# Editing a helical minibinder against Listeria UPF0178 protein MAQA_12711

The binder covers a helix near the C-terminus of MAQA_12711, a UPF0178 protein from Listeria. This surface presents an adjacent phenylalanine and leucine, bordered by two lysines and a stretch of polar side chains. The binder is a 79-residue miniprotein that meets it with its first two helices and the loop between them.

Target sequence: MPKIIVDADACPVKEEIKSLAQMFHLEVIYVASYNHFGKNRVDEHWIYVDTEKEAADLRIVNVSEKGDIVITQDIGLASMLLSKCTVFSNRGEIYQDEMMTLLLEQRESRAKARRRGEYGKGPKAMTEKDRQIFKQNLEQFLTKLKFLGVDDQ

Starting binder sequence: SREERKEEALERELGLARKAARKGLKEGWSEEKMREAFEFFREFYVGQHKDKFGEPPDPEETKREFDREFEEWRRRRNQ

The two are predicted to dock like this:
């Protein structure tokens, strides 16, 4: 049975993840820095890490196993996990190797523009429609696992 | 070609449905659970076809092909 591992510091879809994990009987582990201590609910499994920059990433890599599902917006973390995990963005997109190259190029282009004083748009706020799209995409993936098993993806 | 890609998409999703049928035979799934699985794979195929080709697949062909695979599972279950 795969686990769902959540990079929880900036995850706006925790309720959607919890609801689907209950429906499919999957364990969820939320990984967060101590800056977010106290936000967990009684029935949730949280792992708290030091506030150092890479602590959450390292813990997520260490607790993840082959076939696990990881939810994160961190492109660097996603790239480290693609060899063993299915990695979803907070918007419900599954990271792919070819997508990583494009995303890294876009990050570099924005950094060059920022050094020139050209500011791009910041991240868009999550809408209710965005939350439902995430939920639908994750549910579709979990349903596929239900009928095929982990190794048939 | 575009038509070849459409045929490959259908065969891929029928292949997944057949894998689920083999799993269901091994694990003793009910007819209700197998219907749920085939409905899922058919709807998944329809959605992917719209995304990839901008239009749904032919509904009569889709029904016929998935029904054929479901009936084959039912036949093997009863042997």
């Amino acid at each position: 049975m795969p686990k769902i591992i959540v990079d929880a510091d900036a995850c706006p879809v925790k309720e959607e993840i919890k609801s689907l994990a209950q429906m499919f009987h999957l364990e969820v582990i939320y990984v967060a820095s101590y800056n977010h201590f106290g936000k967990n609910r009684v029935d949730e499994h949280w792992i708290y890490v030091d506030t150092e920059k890479e602590a959450a990433d390292l813990r997520i890599v260490n607790v993840s196993e082959k076939g696990d599902i990881v939810i994160t917006q961190d492109i660097g973390l996603a790239s480290m996990l693609l060899s063993k995990c299915t990695v979803f963005s907070n918007r419900g997109e599954i990271y792919q190797d070819e997508m990583m190259t494009l995303l890294l190029e876009q990050r570099e282009s924005r950094a060059k523009a920022r050094r020139r004083g050209e500011y791009g748009k910041g991240p868009k706020a999550m809408t209710e429609k965005d939350r439902q799209i995430f939920k639908q995409n994750l549910e579709q993936f979990l349903t596929k696992l239900k009928f095929l098993g982990v190794d048939d993806q | 070609s575009r038509e070849e890609r459409k045929e490959e998409a259908l065969e891929r999703e029928l292949g997944l449905a057949r894998k689920a049928a083999r799993k269901g035979l091994k694990e003793g799934w009910s007819e209700e659970k197998m219907r749920e699985a085939f409905e899922f794979f058919r709807e998944f195929y329809v959605g992917q076809h719209k995304d990839k080709f901008g239009e749904p697949p032919d509904p009569e062909e889709t029904k016929r092909e998935f029904d054929r695979e479901f009936e084959e599972w039912r036949r093997r279950r009863n042997q």

At the start, binder K23, W29, K33, E36, A37, F40 and F41 gather around target F147, while binder K19, K23 and F41 lie against target L148. Binder E36 also forms a salt bridge with target K146.

All structures and outcomes here come from computed predictions, with no affinity ever measured. Each design is made from, and compared with, the template, meaning the best design so far. Edits are always in the binder, and target residues are marked as such.

## Design 1: E8→R

E8, in helix 1, has no stable contact with the target. Reversing its charge is predicted to be damaging. The variant cannot be placed reliably on the target, a result that the contacts do not explain.

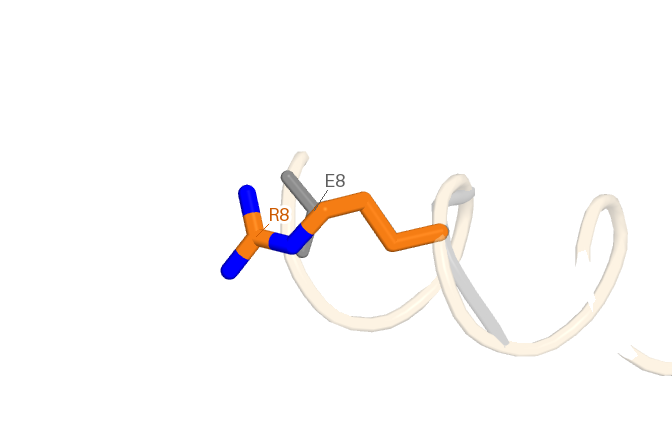
E8→R laid onto the template's pose, with the old side chain gray and the new one orange; target residues, blue in close-ups, are too distant to be drawn. Here and below, any dashes link polar atoms that lie close in one sampled model; only those that persist from model to model count as bonds in the text.

## Design 2: L16→F, K23→E, A37→V, F41→L

K23 and F41 both rest against target F147 and L148, A37 meets target F147, and L16 grazes target K144 and L148. With all four replaced, the design is less likely to bind, by the model. No dependable pose emerges. Reshaping so much of the surface around the target's hydrophobic pair may spoil the fit, though no single edit can be blamed.

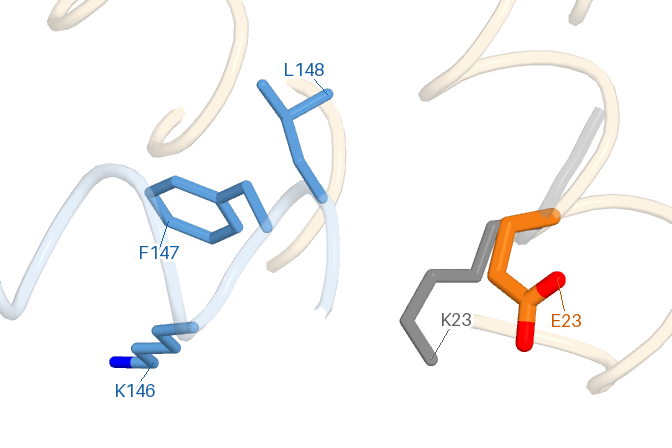
K23→E laid onto the template's pose, beside target K146, F147 and L148.

## Design 3: K26→R

K26 sits in helix 1 without a lasting target contact, and arginine keeps its positive charge. The design is inferior by the score. Its placement becomes uncertain, for no reason evident in the contacts, and the starting sequence remains the template.

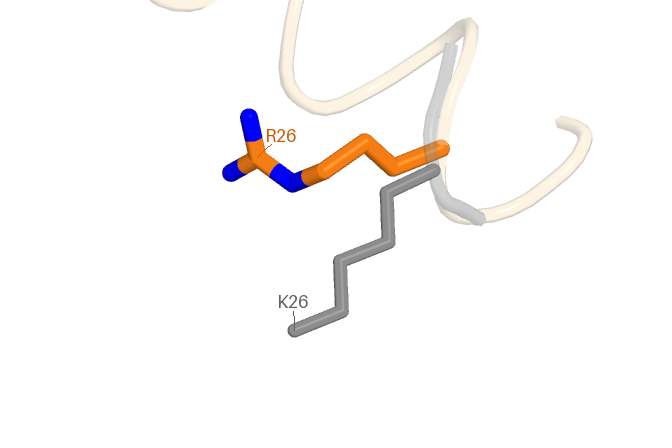
K26→R, with no target residue near enough to be drawn.

## Design 4: F40→A

The ring of F40, in helix 2, lies across target Q140, T143, K144 and F147. Cutting it back to a methyl group is predicted to be advantageous, and the edit is carried forward.

A40 still touches target T143 and F147, and the binder shifts. Binder E13 gains a salt bridge with target K144, binder F41 reaches the same lysine, and binder F44 meets target I94, while the bridge from binder E36 to target K146 is lost. The bulky ring probably kept its neighbours from settling against the target, despite its own extensive contacts.

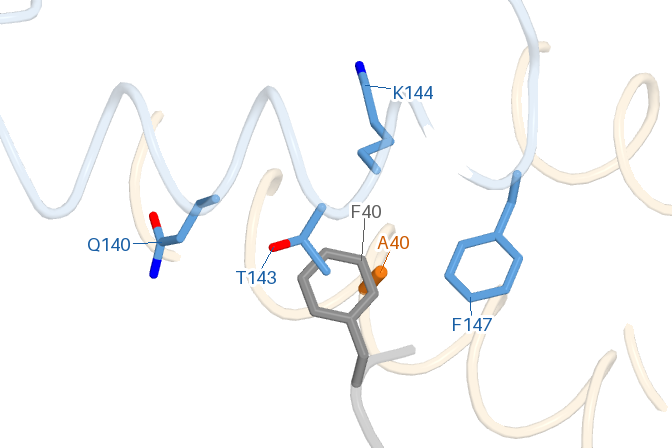
F40→A with target Q140, T143, K144 and F147.

## Design 5: K33→E

K33, in helix 2, leans on target F147. Glutamate here makes the design less likely to bind, by the model. It yields no trustworthy pose. Lysine's long hydrocarbon stem can cover an aromatic ring, whereas glutamate is shorter and may bring its carboxylate too near that nonpolar surface.

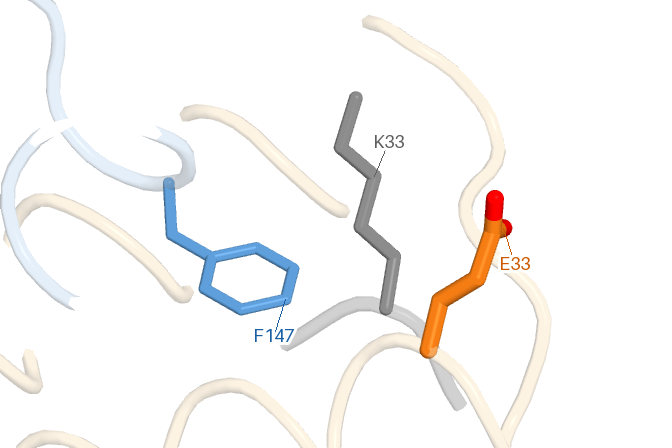
K33→E beside target F147.

## Design 6: K33→Y, V46→I, G47→S, D51→Q

All four positions lie in helix 2. K33 touches target F147, V46 has no regular partner, G47 brushes target Q140, and D51 hydrogen-bonds to target N137. The combination is superior by the score and becomes the template.

Y33 keeps the contact with target F147, S47 hydrogen-bonds to target N137 and Q140, and Q51 lies against target E93. I46 stays off the interface. Ring-to-ring packing and the new serine hydroxyl are both plausible contributors, but their effects cannot be separated.

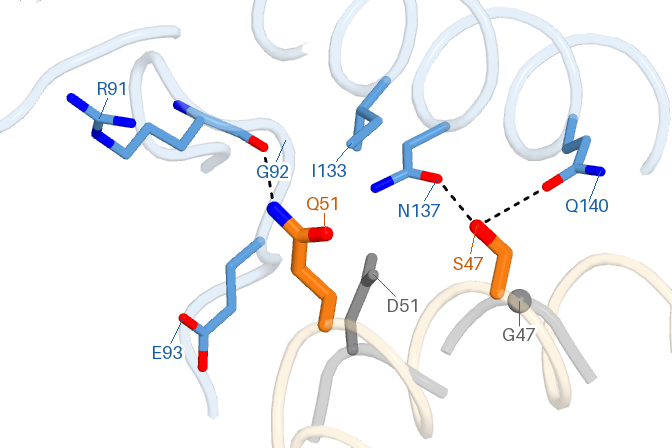
D51→Q and G47→S with target R91, G92, E93, I133, N137 and Q140.

## Design 7: E8→D, L16→I, E36→Q, F41→L

In this template, E8 sits near the like charge of target E98, and L16 contacts target L148 and Q153. E36 skims target F147, and F41 rests on target K144 and L148. These edits are predicted to be severely damaging.

D8 has no stable contact, and Q36 lies against target F147. I16 and L41 both touch target K144 but let go of target L148, and binder K19 loses target D152. Uncovering the target leucine is a likely cost, apparently outweighing any relief of charge repulsion.

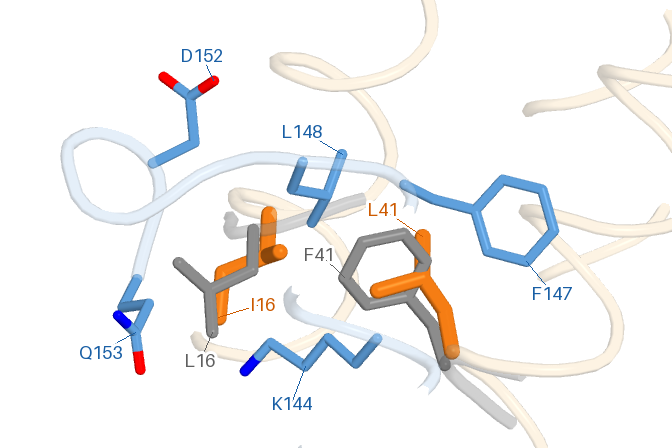
L16→I and F41→L with target K144, F147, L148, D152 and Q153.

## Design 8: E8→D, F41→W, E43→N, Q48→N

E8 again starts near target E98, and F41 on target K144 and L148. E43 just reaches target Q140, while Q48 lies against target I94 and hydrogen-bonds to the backbone of target G92 and I94. The set is predicted to be tolerated, with no clear gain, so the template stays.

W41 spans target K144, F147 and L148 and hydrogen-bonds to that lysine's backbone. N48 bonds to target Q96 instead, N43 still grazes target Q140, and D8 has no partner. Binder L16 and K23, however, each lose an interaction with target L148, so gains and losses may cancel.

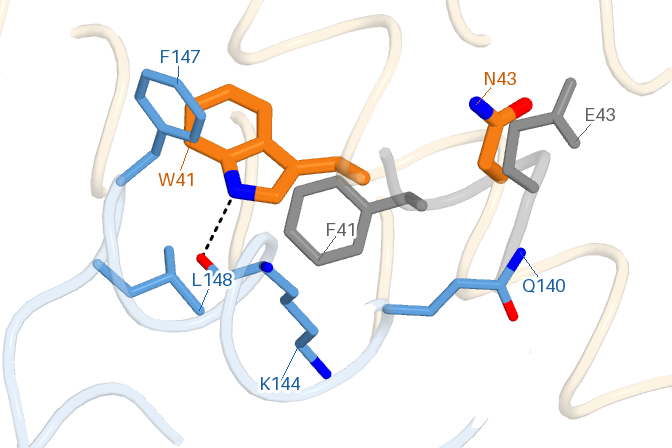
F41→W and E43→N with target Q140, K144, F147 and L148.

## Design 9: F41→P

F41 reaches target K144 and L148 from within helix 2. With proline there, the design is far less likely to bind, by the model. No reliable complex is found. Proline removes the aromatic ring and lacks the backbone NH that a helix uses, so it probably disturbs both the packing and the helix.

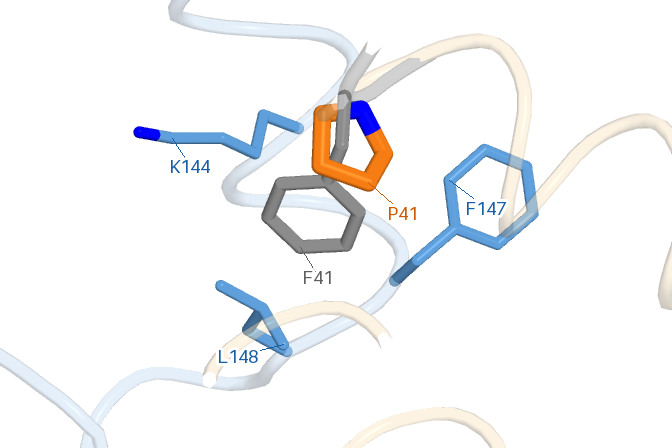
F41→P with target K144, F147 and L148.

## Design 10: F41→M

Here a flexible, helix-compatible side chain replaces the ring lying on target K144 and L148. The result is inferior by the score. M41 retains only target L148, and binder K23 loses its hydrogen bond to that residue's backbone. Hydrophobicity alone seems insufficient, perhaps because methionine lacks the ring's broad face.

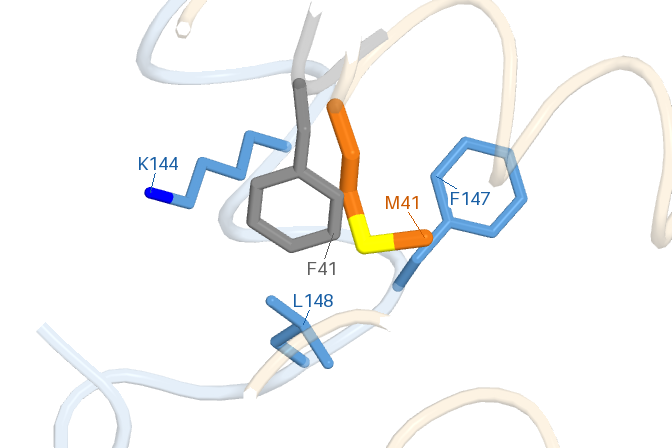
F41→M with target K144, F147 and L148.

## Design 11: F44→I

F44, in helix 2, contacts target I94, Q140, F141 and K144. Isoleucine makes the design more likely to bind, by the model, and joins the template.

The pose shifts, with I44 settling on target Q140, T143 and K144. Binder L16 gains target K144, and binder E36 meets target F147 and recovers its salt bridge with target K146. In exchange, binder K19 leaves target D152, binder A40 leaves target F147, and binder K23 loses its backbone hydrogen bond to target L148. A compact, branched side chain may seat the binder better along the target helix.

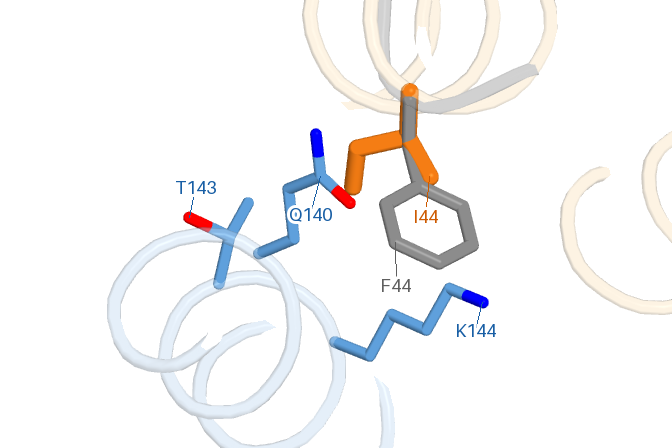
F44→I, with the old binder laid onto the new pose, beside target Q140, T143 and K144.

## Design 12: A9→F, L10→F, Q48→E, H49→F

A9 and L10 in helix 1 and H49 in helix 2 have no persistent target contact. Q48 now only brushes target Q140 and K144. Together the edits are predicted to be advantageous, and all four are kept.

E48 forms a salt bridge with target K144, while none of the new phenylalanines engages the target steadily. The charge pair is the most visible explanation, although the rings could also act through the binder's own fold.

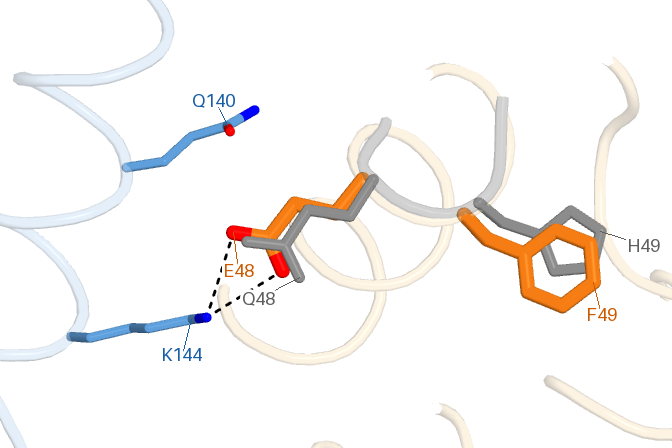
Q48→E and H49→F with target Q140 and K144.

## Design 13: Y33→Q, A37→L, R42→F, E48→N

Y33 covers target K146 and F147, A37 touches target F147, and E48 pairs with target K144. R42 has no stable partner. This design is far inferior by the score, and its position on the target is unresolved. It gives up an aromatic contact and a salt bridge, and leucine may crowd target F147; any of these could contribute.

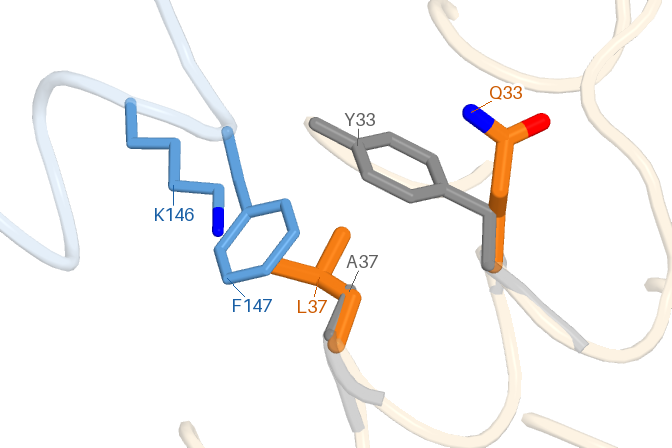
A37→L and Y33→Q laid onto the template's pose, beside target K146 and F147.

## Design 14: W29→M, A37→V, F41→W, I44→N

The loop residue W29 and A37 both meet target F147. F41 spans target K144, F147 and L148, and I44 lies on target Q140, T143 and K144. By the model, the variant is much less likely to bind. No convincing pose appears. Tryptophan at binder position 41 is part of a tolerated set in design 8, so the cause may lie in the other edits or their combination.

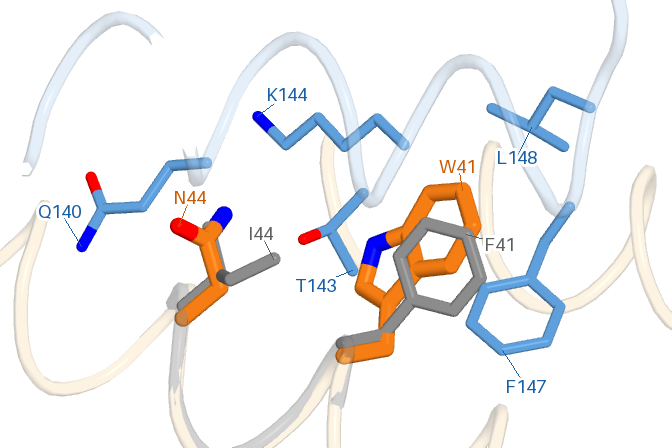
F41→W and I44→N laid onto the template's pose, with target Q140, T143, K144, F147 and L148.

## Design 15: K23→A, E36→R, A37→Y, I44→M

K23 touches target L148, E36 pairs with target K146, and both E36 and A37 border target F147. I44 contacts target Q140, T143 and K144. The substitutions are predicted to be highly damaging, leaving no reliable placement. Arginine would face a positive lysine, and tyrosine may not fit alanine's space, but neither effect is isolated.

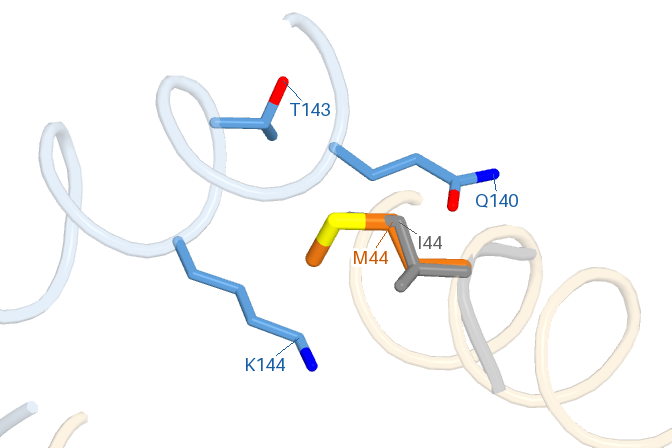
I44→M laid onto the template's pose, with target Q140, T143 and K144.

## Design 16: F41→Y

This edit adds a hydroxyl to the ring resting on target K144, F147 and L148. By the score, the design is far inferior. Y41 keeps all those contacts and adds a hydrogen bond to the backbone of target K144, so the contacts do not explain the drop. One possibility is that stripping water from the hydroxyl costs more than the bond returns.

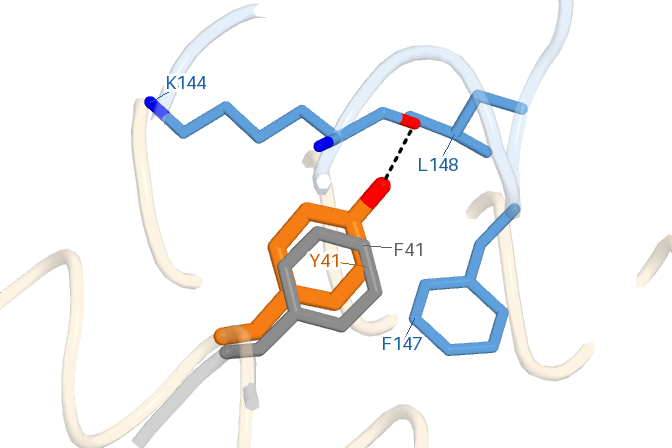
F41→Y with target K144, F147 and L148.

## Design 17: K23→Y, W29→L, E36→R, F41→L

K23 and F41 contact target L148, while W29, E36 and F41 surround target F147. E36 also pairs with target K146, and F41 touches target K144. The edited binder is far less likely to bind, by the model, and has no well-defined pose. Shrinking two aromatic residues and reversing a paired charge are both plausible causes.

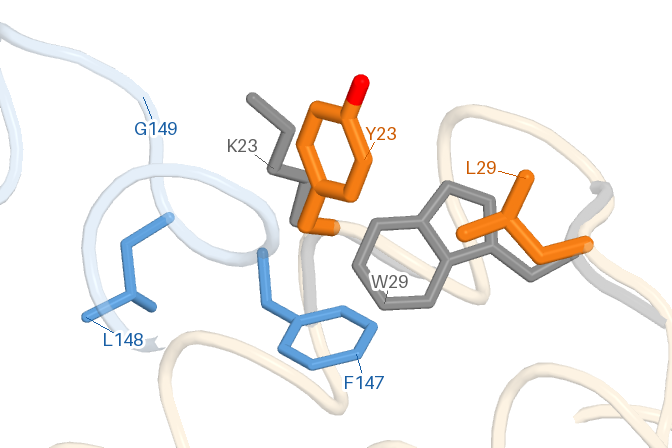
K23→Y and W29→L laid onto the template's pose, with target F147, L148 and G149.

## Design 18: I44→M

I44 sits against target Q140, T143 and K144. Methionine, as the sole edit, is predicted to be strongly damaging.

M44 trades target T143 for target F141, which the earlier phenylalanine also touches. Binder A40 regains target F147, and binder Q51 reaches target E93 and the backbone of target I94. Meanwhile binder L16 loses target K144, and binder S47 loses its hydrogen bonds to target Q136 and Q140. The longer side chain appears to undo part of the seating that isoleucine allows.

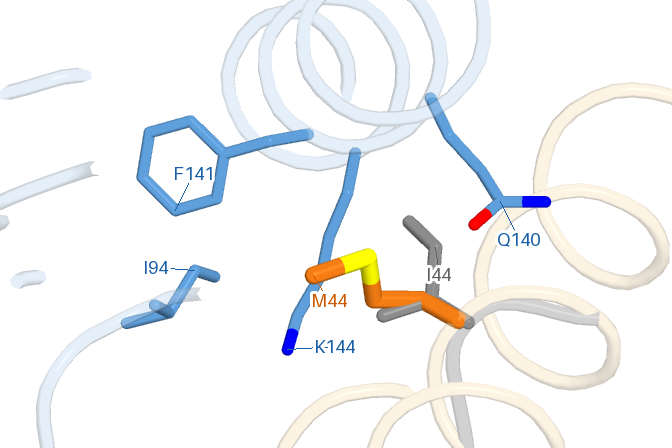
I44→M, with the old binder laid onto the new pose, beside target I94, Q140, F141 and K144.

## Design 19: M34→Q

M34, in helix 2, makes no sustained target contact. Glutamine is predicted to be tolerated, leaving the design about level with the template, which is retained. Q34 also stays clear of the target, which probably accounts for the lack of change.

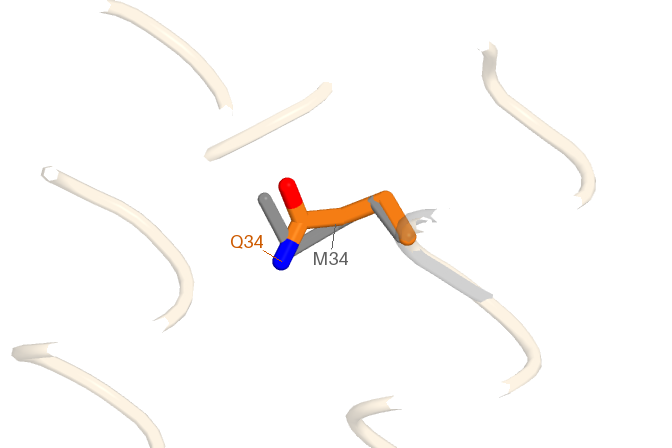
M34→Q, with no target residue near enough to be drawn.

## The resulting binder

Design 12 is the best overall, far superior to the start by the score and with a confidently predicted interface. It carries A9→F, L10→F, K33→Y, F40→A, F44→I, V46→I, G47→S, Q48→E, H49→F and D51→Q.

Final binder sequence: SREERKEEFFERELGLARKAARKGLKEGWSEEYMREAFEAFREIYISEFKQKFGEPPDPEETKREFDREFEEWRRRRNQ

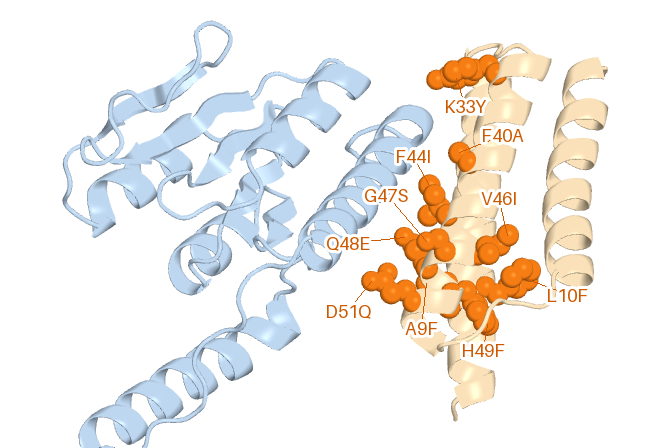
The whole final complex, with the target pale blue, the binder pale orange and side chains that differ from the start as orange spheres.

## What this target wants from a binder

The predictions favor close, largely nonpolar cover for target F147 and L148. Binder W29, Y33, E36 and A37 surround the former, binder L16 and K23 cover the latter, and binder F41 spans both. Phenylalanine is preferred at position 41 over methionine and especially over proline or tyrosine; tryptophan is tolerated in one combination.

Beside target Q140, T143 and K144, the predictions favor smaller side chains: alanine at binder position 40 and branched isoleucine at 44, each supported by a single edit. Around this core, binder E13 and E48 pair with target K144, binder E36 pairs with target K146, and the small polar S47 of the binder hydrogen-bonds to target Q136 and Q140. Support for these polar choices comes only from modelled contacts and grouped edits.

The predictions argue against phenylalanine at binder positions 40 and 44, methionine at 44 and glutamate at 33. More tentatively, they disfavor enlarging binder A37, replacing binder W29 or removing the negative charge of binder E36. Even edits away from the interface need checking, since E8→R and K26→R are both predicted to be damaging.